# A nanobody against a Candidatus Dependentiae acylphosphatase

## The starting interface

The starting design was a 125-residue nanobody directed at an acylphosphatase from Candidatus Dependentiae. Every structure and outcome here came from a prediction model, not from measurement, and real binding may differ.

Target sequence: MNKCLKIQLTLEMKEGFLQSFIQHNARLFDLEGTAQFTSPDKLRVVVCGEKDLVDNFIDIIHKESLPSGITDIEIEPYIKDKDYRGVFRVIE

Starting nanobody: QVQLQESGGGLVQAGGSLRLSCAASGHTDSLLIMGWFRQAPGKEREFVGAIITFSGSTSYADSVKDRFTISRDNAKNTVYLEMNNLKPEDTAVYYCAASLRYRPGRLDTIPYAYWGQGTQVTVSS

Structure prediction before any mutation:
């Protein structure tokens, strides 16, 4: 694991399928981390993994932002302070 | 910490071409945007263009659009500025810059945390 990012997604409205979409793609690229709504219009995503696979994941989120109702994306480095044990988890 | 080093500057005739390189070293895996700025004597530093590291998408200032191209070699953590059809007005010190943060919108308005020392480009008429 050599790259961790925190991604803040802003939405027009909360959509449950977005968490499933995020989880699916994170697992597809062998990424660990979490996805959690921090408010009705904000989804926080943490992803950690191999840098090229993290970049591919981010590219997919960026490309799908408009069709998915995402109105804003903020990305910044994340200092991993938890052991995700190779698992990507949606926190309800 | 990230270190940026520009190279490839020099003297070129108007209408000519030049390729600048910016090598990034250190903790480069977290770089999300890399870009180029320039500053001519007596003028403010101005945005030239930038590339988003995870998508390869580029953005350019209007004054250089269609003449300059930015590309990236992920394996070497190197960004290039290909400058074609150079004009005397392109004479400046060219700086490489990098950002750890990404948000959609104009790449000239984001906070660039790292800067190179600059390389001189001089275009003679």

Numbering runs sequentially along each chain, with no antibody scheme. The binder's CDR3 lay along a target strand, with Tyr102 pairing backbone to backbone with target Ile75. In CDR2, Phe54 rested on the target's helix at Asp55, Ile58, Asp59 and His62. In CDR1, Asp29, Ser30 and Leu32 met target Lys3, Pro77 and Ile75, respectively.

Each step swapped binder residues in the baseline, the best design so far. The residues they are said to touch are the target's.

## CDR3 and the target strand

Step 1 made the swaps Y102I and R103S. Tyr102 had touched His62 and Ile75, and Arg103 had formed a salt bridge with Glu74. Predicted affinity rose sharply, and this became the baseline. The pose shifted: Ile102 packed on His62 and paired with the backbone of Ile73, Leu100 took over the pairing with Ile75, and Ser103 hydrogen-bonded to Asp72. The smaller side chains may have let the loop slide into a better strand register.

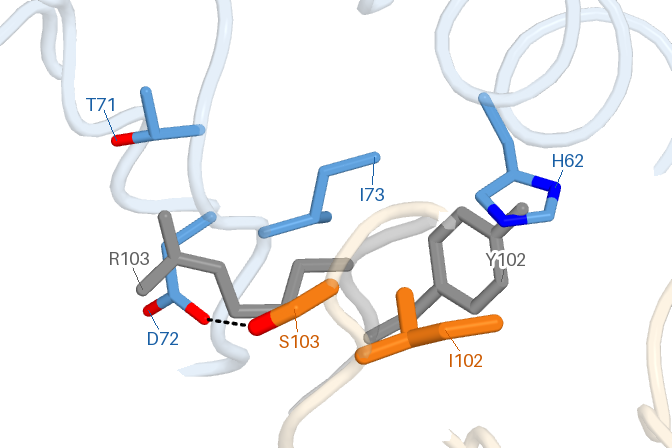
Y102I and R103S near target His62, Thr71, Asp72 and Ile73, with the old binder laid onto the new pose (old side chains gray, new ones orange, target residues blue). In every panel, a dashed line is a polar contact in that particular model; only those that persist from model to model count as bonds in the text.

Step 2 tried L32M in CDR1, where leucine lay against Ile73 and Ile75, and L100M, where it paired with Ile75. Computed binding went down. Both methionines kept those contacts, but Ser103 lost its bond to Asp72. Their flexibility may have cost something.

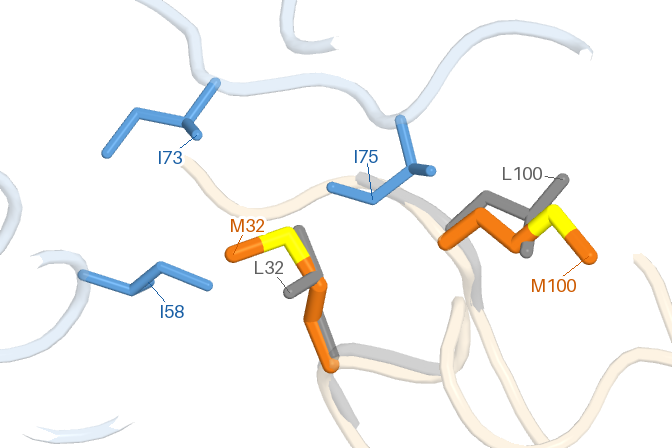
L32M and L100M beside target Ile58, Ile73 and Ile75.

Step 3 combined I33A, F54Y, L100S and I102Y. Ile33 had no lasting contact, Phe54 covered the helix, and Leu100 and Ile102 held the strand. The result was far inferior by the score. Backbone pairing survived and Tyr102 hydrogen-bonded to His62, but Tyr54 no longer packed on Asp59 or His62. Two tyrosines may have crowded this spot.

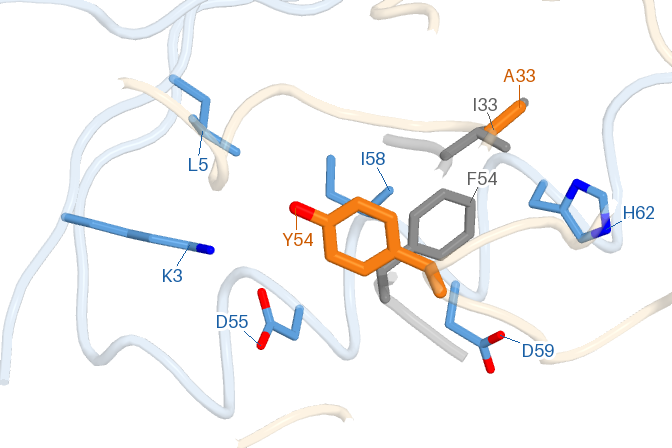
F54Y and I33A with target Lys3, Asp55, Ile58, Asp59 and His62.

In step 4 came I52P, L100V, I102Y and S103R. Ile52 had grazed His62, while the other three bonded to Ile75, Ile73 and Asp72. The design came out well behind in the prediction. Arg103 only brushed Asp72, and Phe54 left Asp55. The starting residues at 102 and 103 seemed a poor fit for this register, though the other swaps may have contributed.

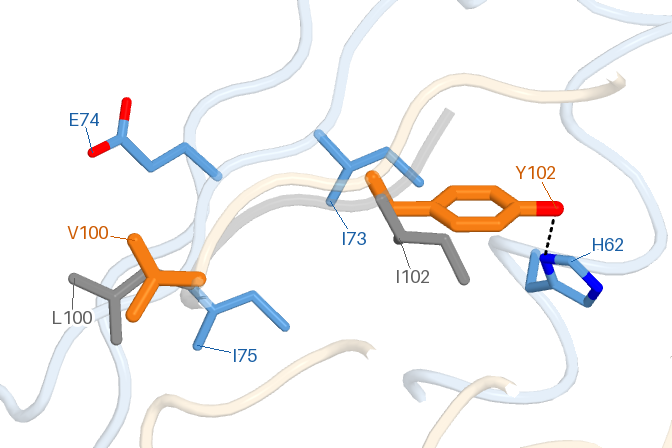
I102Y and L100V near target His62, Ile73, Glu74 and Ile75.

Step 5 paired I102A, at the contact with His62 and Ile73, with S103Y, at the bond to Asp72. By the model, this design was much less likely to bind. It could not be placed reliably, so no contacts explain the result.

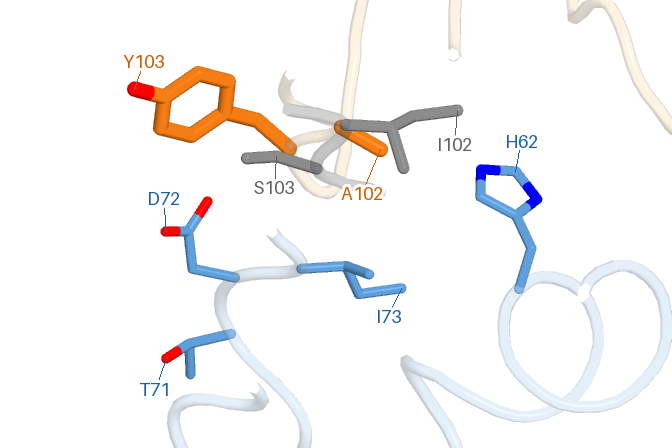
I102A and S103Y with target His62, Thr71, Asp72 and Ile73.

## CDR3 from position 100 onward

Step 6 introduced I52T, L100R, P104V and L107P. Ile52 had skimmed His62, Leu100 paired with Ile75, Pro104 rested on Leu66 and Thr71, and Leu107 had no stable partner. Predicted affinity rose, and all four were carried forward. Arg100 added a salt bridge to Glu74 and another bond to the Ile75 backbone. Val104 packed on Ser65 and paired with Thr71, probably using the backbone NH that proline lacks. Thr52 and Pro107 made no lasting contact, and no swap was tested alone.

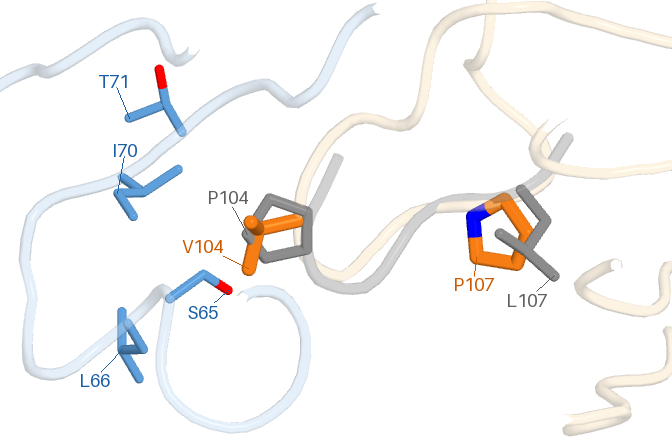
P104V and L107P with target Ser65, Leu66, Ile70 and Thr71.

Step 7 applied R100E and I102Y to the residues holding Glu74, Ile75, His62 and Ile73. Computed binding dropped steeply. Glu100 scarcely reached the strand, and the pose shifted as Tyr102 returned to pairing with Ile75. Repulsion from target Glu74 and Glu76 plausibly added to the disruption.

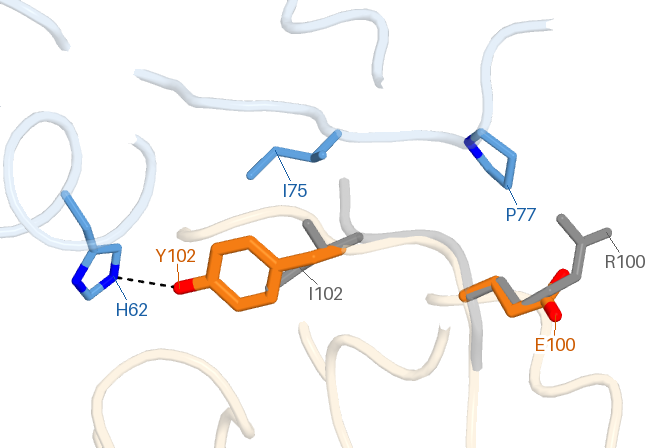
I102Y and R100E near target His62, Ile75 and Pro77, with the old binder laid onto the new pose.

Step 8 tested I102Y with V104L, where the old residues paired with Ile73 and Thr71. This was much inferior by the score. Tyr102 now paired with Ile75 and Leu104 with Ile73, a slip of two residues. The larger pair apparently favored the starting register.

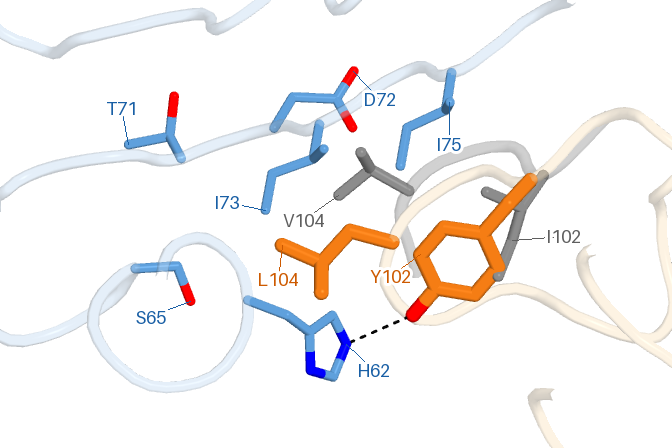
V104L and I102Y near target His62, Thr71, Ile73 and Ile75, with the old binder laid onto the new pose.

Step 9 made G105R and Y112G, at two positions without lasting target contact. The design came out ahead in the prediction and became the baseline. Arg105 formed a salt bridge with Glu12 in a target loop, while Gly112 stayed out of contact. Ser55 gained a hydrogen bond to Asp59 and Val104 reached Ile70, although Ser103 let go of Asp72. The new charge pair was a likely contributor, but was not isolated.

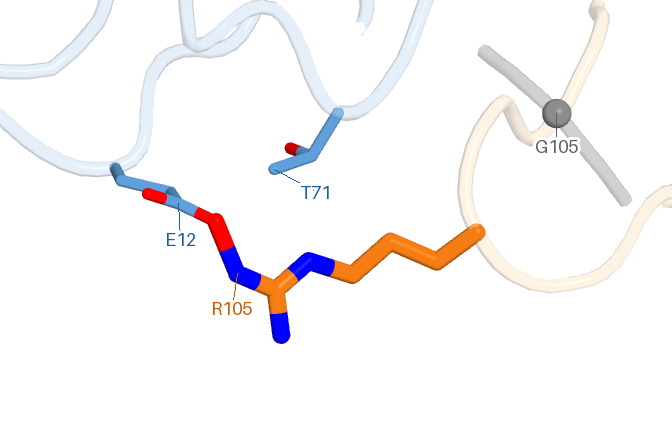
G105R near target Glu12 and Thr71, with the old binder laid onto the new pose.

Step 10 brought L32F, R100N, I102W and V104K. Leu32 had touched Ile58, Ile73 and Ile75, Arg100 bridged to Glu74, Ile102 met His62, and Val104 sat among Ser65, Leu66, Ile70 and Thr71. Predicted affinity fell a long way. The aromatics touched more of the target and Lys104 bridged to Glu12, but all three arginine salt bridges, from 100, 101 and 105, were gone. Added bulk seemingly could not replace them.

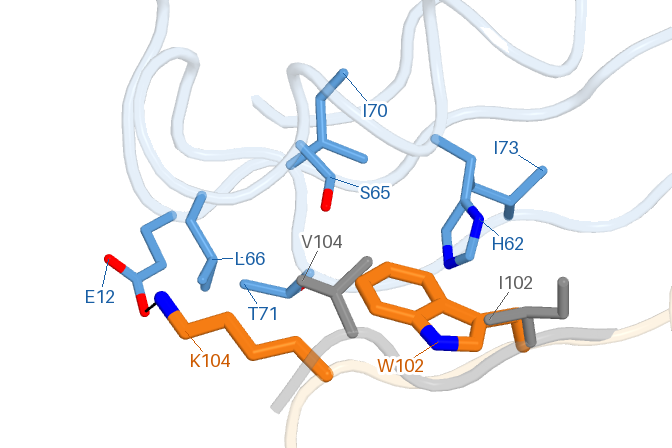
V104K and I102W among target Glu12, His62, Ser65, Leu66, Thr71 and Ile73.

## The helix and strand together

Step 11 joined F54Y, on the helix, to R100S, at the Glu74 salt bridge. The model rated binding less likely. Tyr54 kept its packing and hydrogen-bonded to His62, while Ser100 retained only backbone pairing. The lost bridge or the cost of burying a hydroxyl could have been responsible.

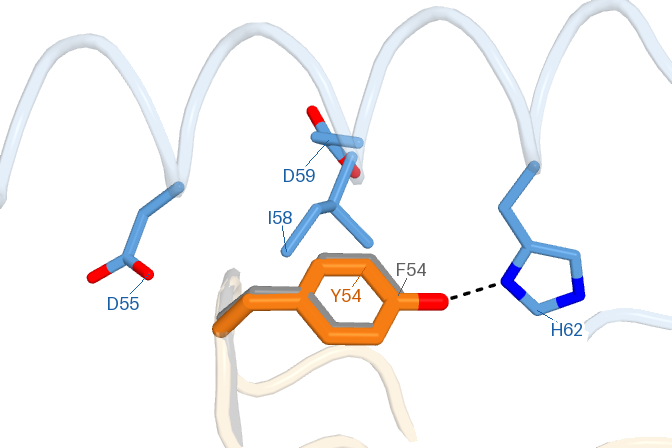
F54Y against target Asp55, Ile58, Asp59 and His62.

Step 12 comprised S55Y, R100L, I102V and S103K. Ser55 had bonded to Asp59, Arg100 and Ile102 gripped the strand, and Ser103 skimmed Thr71 and Asp72. Computed binding went far down. In a different pose, Tyr55 bonded to His62, Val102 paired with Ile75, Lys103 touched Glu74 and Leu100 hardly made contact. Losing the register probably mattered.

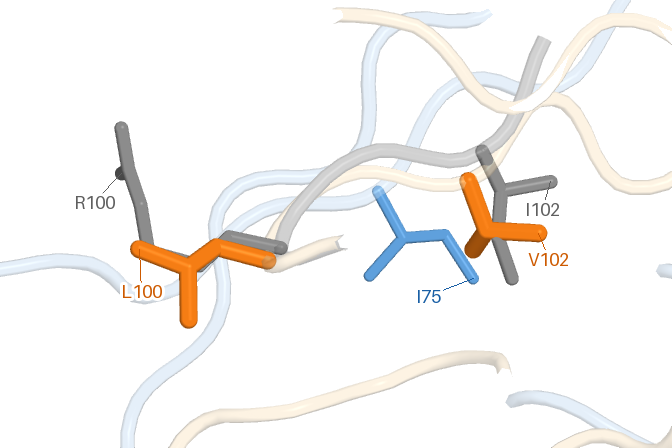
R100L and I102V near target Ile75, with the old binder laid onto the new pose.

Step 13 enlarged two hydrophobic residues, with L32F over the target's isoleucines and V104L beside Leu66 and Ile70. It finished far behind in the prediction. Both kept their partners, with Phe32 adding His62 and Leu104 adding Ile73. The contacts did not explain the loss, though overpacking was possible.

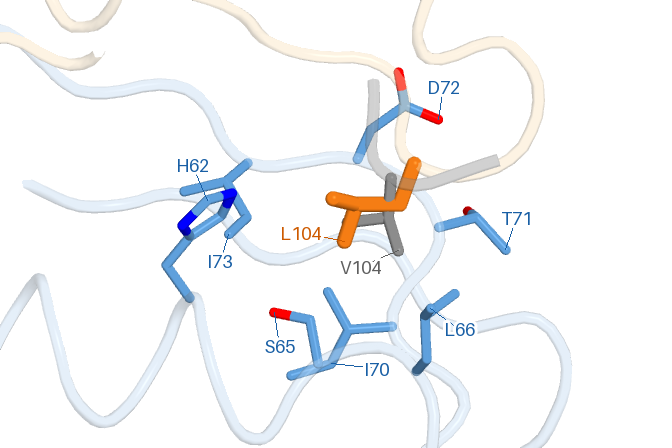
V104L among target Ser65, Leu66, Ile70, Thr71 and Ile73.

In step 14, F54Y on the helix accompanied R101S, whose arginine had bridged to Asp72 and lain against Glu74. Predicted affinity fell heavily. Tyr54 made the same contacts as in step 11, while Ser101 only grazed the strand. The deeper drop suggested that Arg101 mattered more than Arg100.

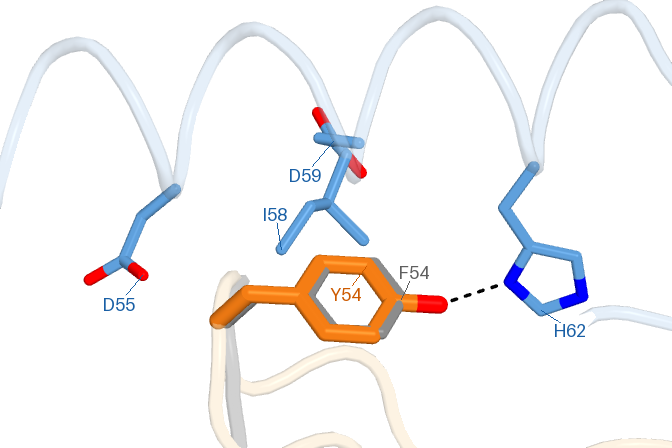
F54Y beside target Asp55, Ile58, Asp59 and His62.

## CDR1 and the interface edges

Step 15 made S30G and S103G. Ser30 had rested on Ile75, and Ser103 was only loosely near Thr71 and Asp72. The design was far less likely to bind, by the model. Both glycines had faint contact, and Arg100 lost its salt bridge and its extra bond to Ile75. Looser loops may have unsettled it.

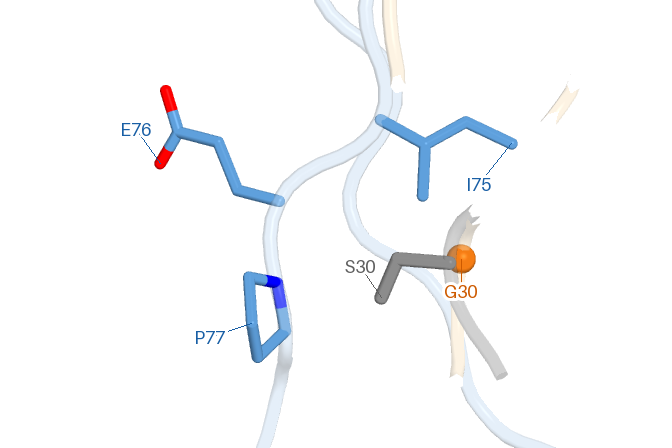
S30G near target Ile75, Glu76 and Pro77.

Step 16 carried D29H, S30Q, F54L and V104S. Asp29 had brushed Lys3, Ser30 touched Ile75, Phe54 covered the helix and Val104 sat by Leu66 and Ile70. Computed binding sank markedly. His29 and Gln30 met Pro77, Leu54 lost Asp59 and His62, and Ser104 bonded to Ser65 but lost Ile70. Thinner hydrophobic packing was a likely cause.

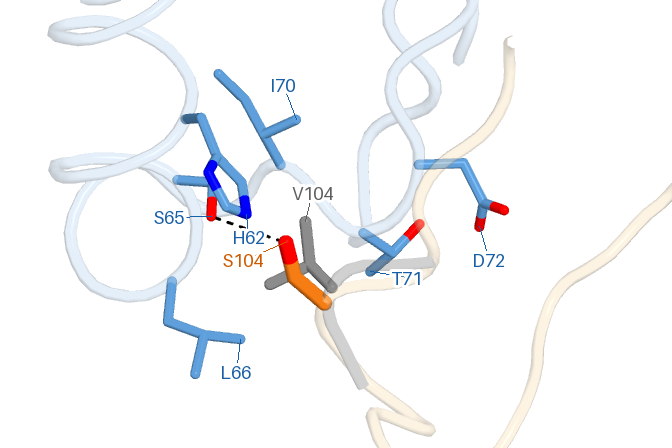
V104S near target Ser65, Leu66, Ile70 and Thr71.

Step 17 tried D29S, S30Y, R100S and S103D. Asp29 and Ser103 had only glancing contacts, Ser30 touched Ile75, and Arg100 bridged to Glu74. Predicted affinity stayed about level, and the baseline stood. Ser29 and Asp103 remained marginal. Tyr30 spread over Ile75 and Pro77, perhaps offsetting the lost salt bridge.

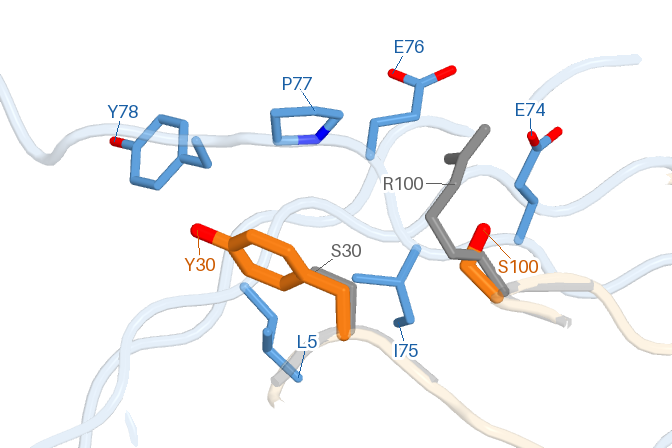
R100S and S30Y along target Glu74, Ile75, Glu76 and Pro77.

Step 18 combined L32A, over Ile58, Ile73 and Ile75, with F54Y on the helix. It was inferior by the score. Ala32 kept only Ile75, and Tyr54 reached Ile75 and bonded to His62. The tyrosine presumably did not make up for the leucine's packing.

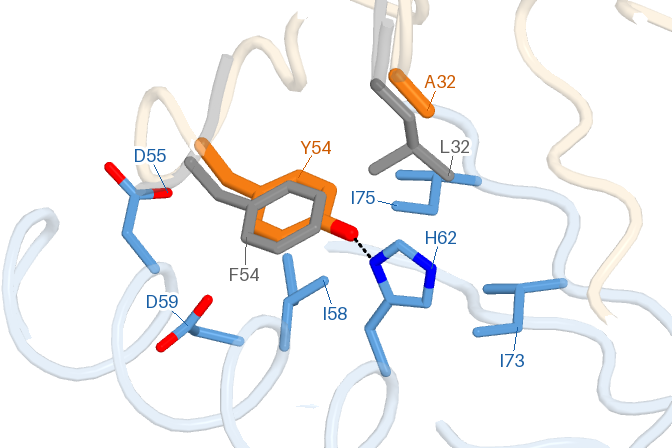
F54Y and L32A with target Asp55, Ile58, Asp59, His62, Ile73 and Ile75.

## The assembled interface

The best design came from step 9 and carried I52T, L100R, Y102I, R103S, P104V, G105R, L107P and Y112G. Its predicted affinity was far above that of the start, and its interface was modelled with confidence.

Final nanobody: QVQLQESGGGLVQAGGSLRLSCAASGHTDSLLIMGWFRQAPGKEREFVGAITTFSGSTSYADSVKDRFTISRDNAKNTVYLEMNNLKPEDTAVYYCAASRRISVRRPDTIPGAYWGQGTQVTVSS

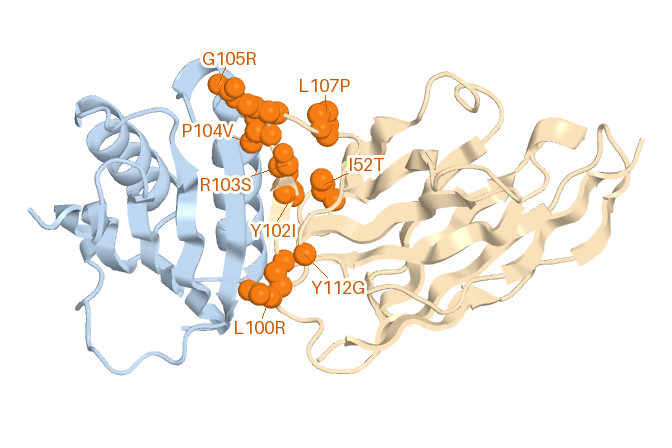
The whole final complex, with the target pale blue, the binder pale orange and side chains that differ from the start as orange spheres.

## What the target wants

The predictions favored a CDR3 that extends the target's sheet, with binder positions 100, 102 and 104 pairing with target Ile75, Ile73 and Thr71. Isoleucine at 102 and valine at 104, both compact and β-branched, suited this register. Arginines at 100, 101 and 105 matched the target's acidic Glu74, Asp72 and Glu12, though Arg100 appeared replaceable alongside other swaps.

On the binder's other loops, the predictions favored Leu32 over the target's isoleucines, Phe54 flat on the helix and a small, polar Ser55 beside target Asp59.

They disfavored designs with aromatics at 102, larger or polar residues at 104, a different size at 32, tyrosine or leucine at 54, glutamate at 100, or glycines at both 30 and 103. Because the swaps came in groups, these preferences are inferences, and extra contacts alone did not mean better predicted binding.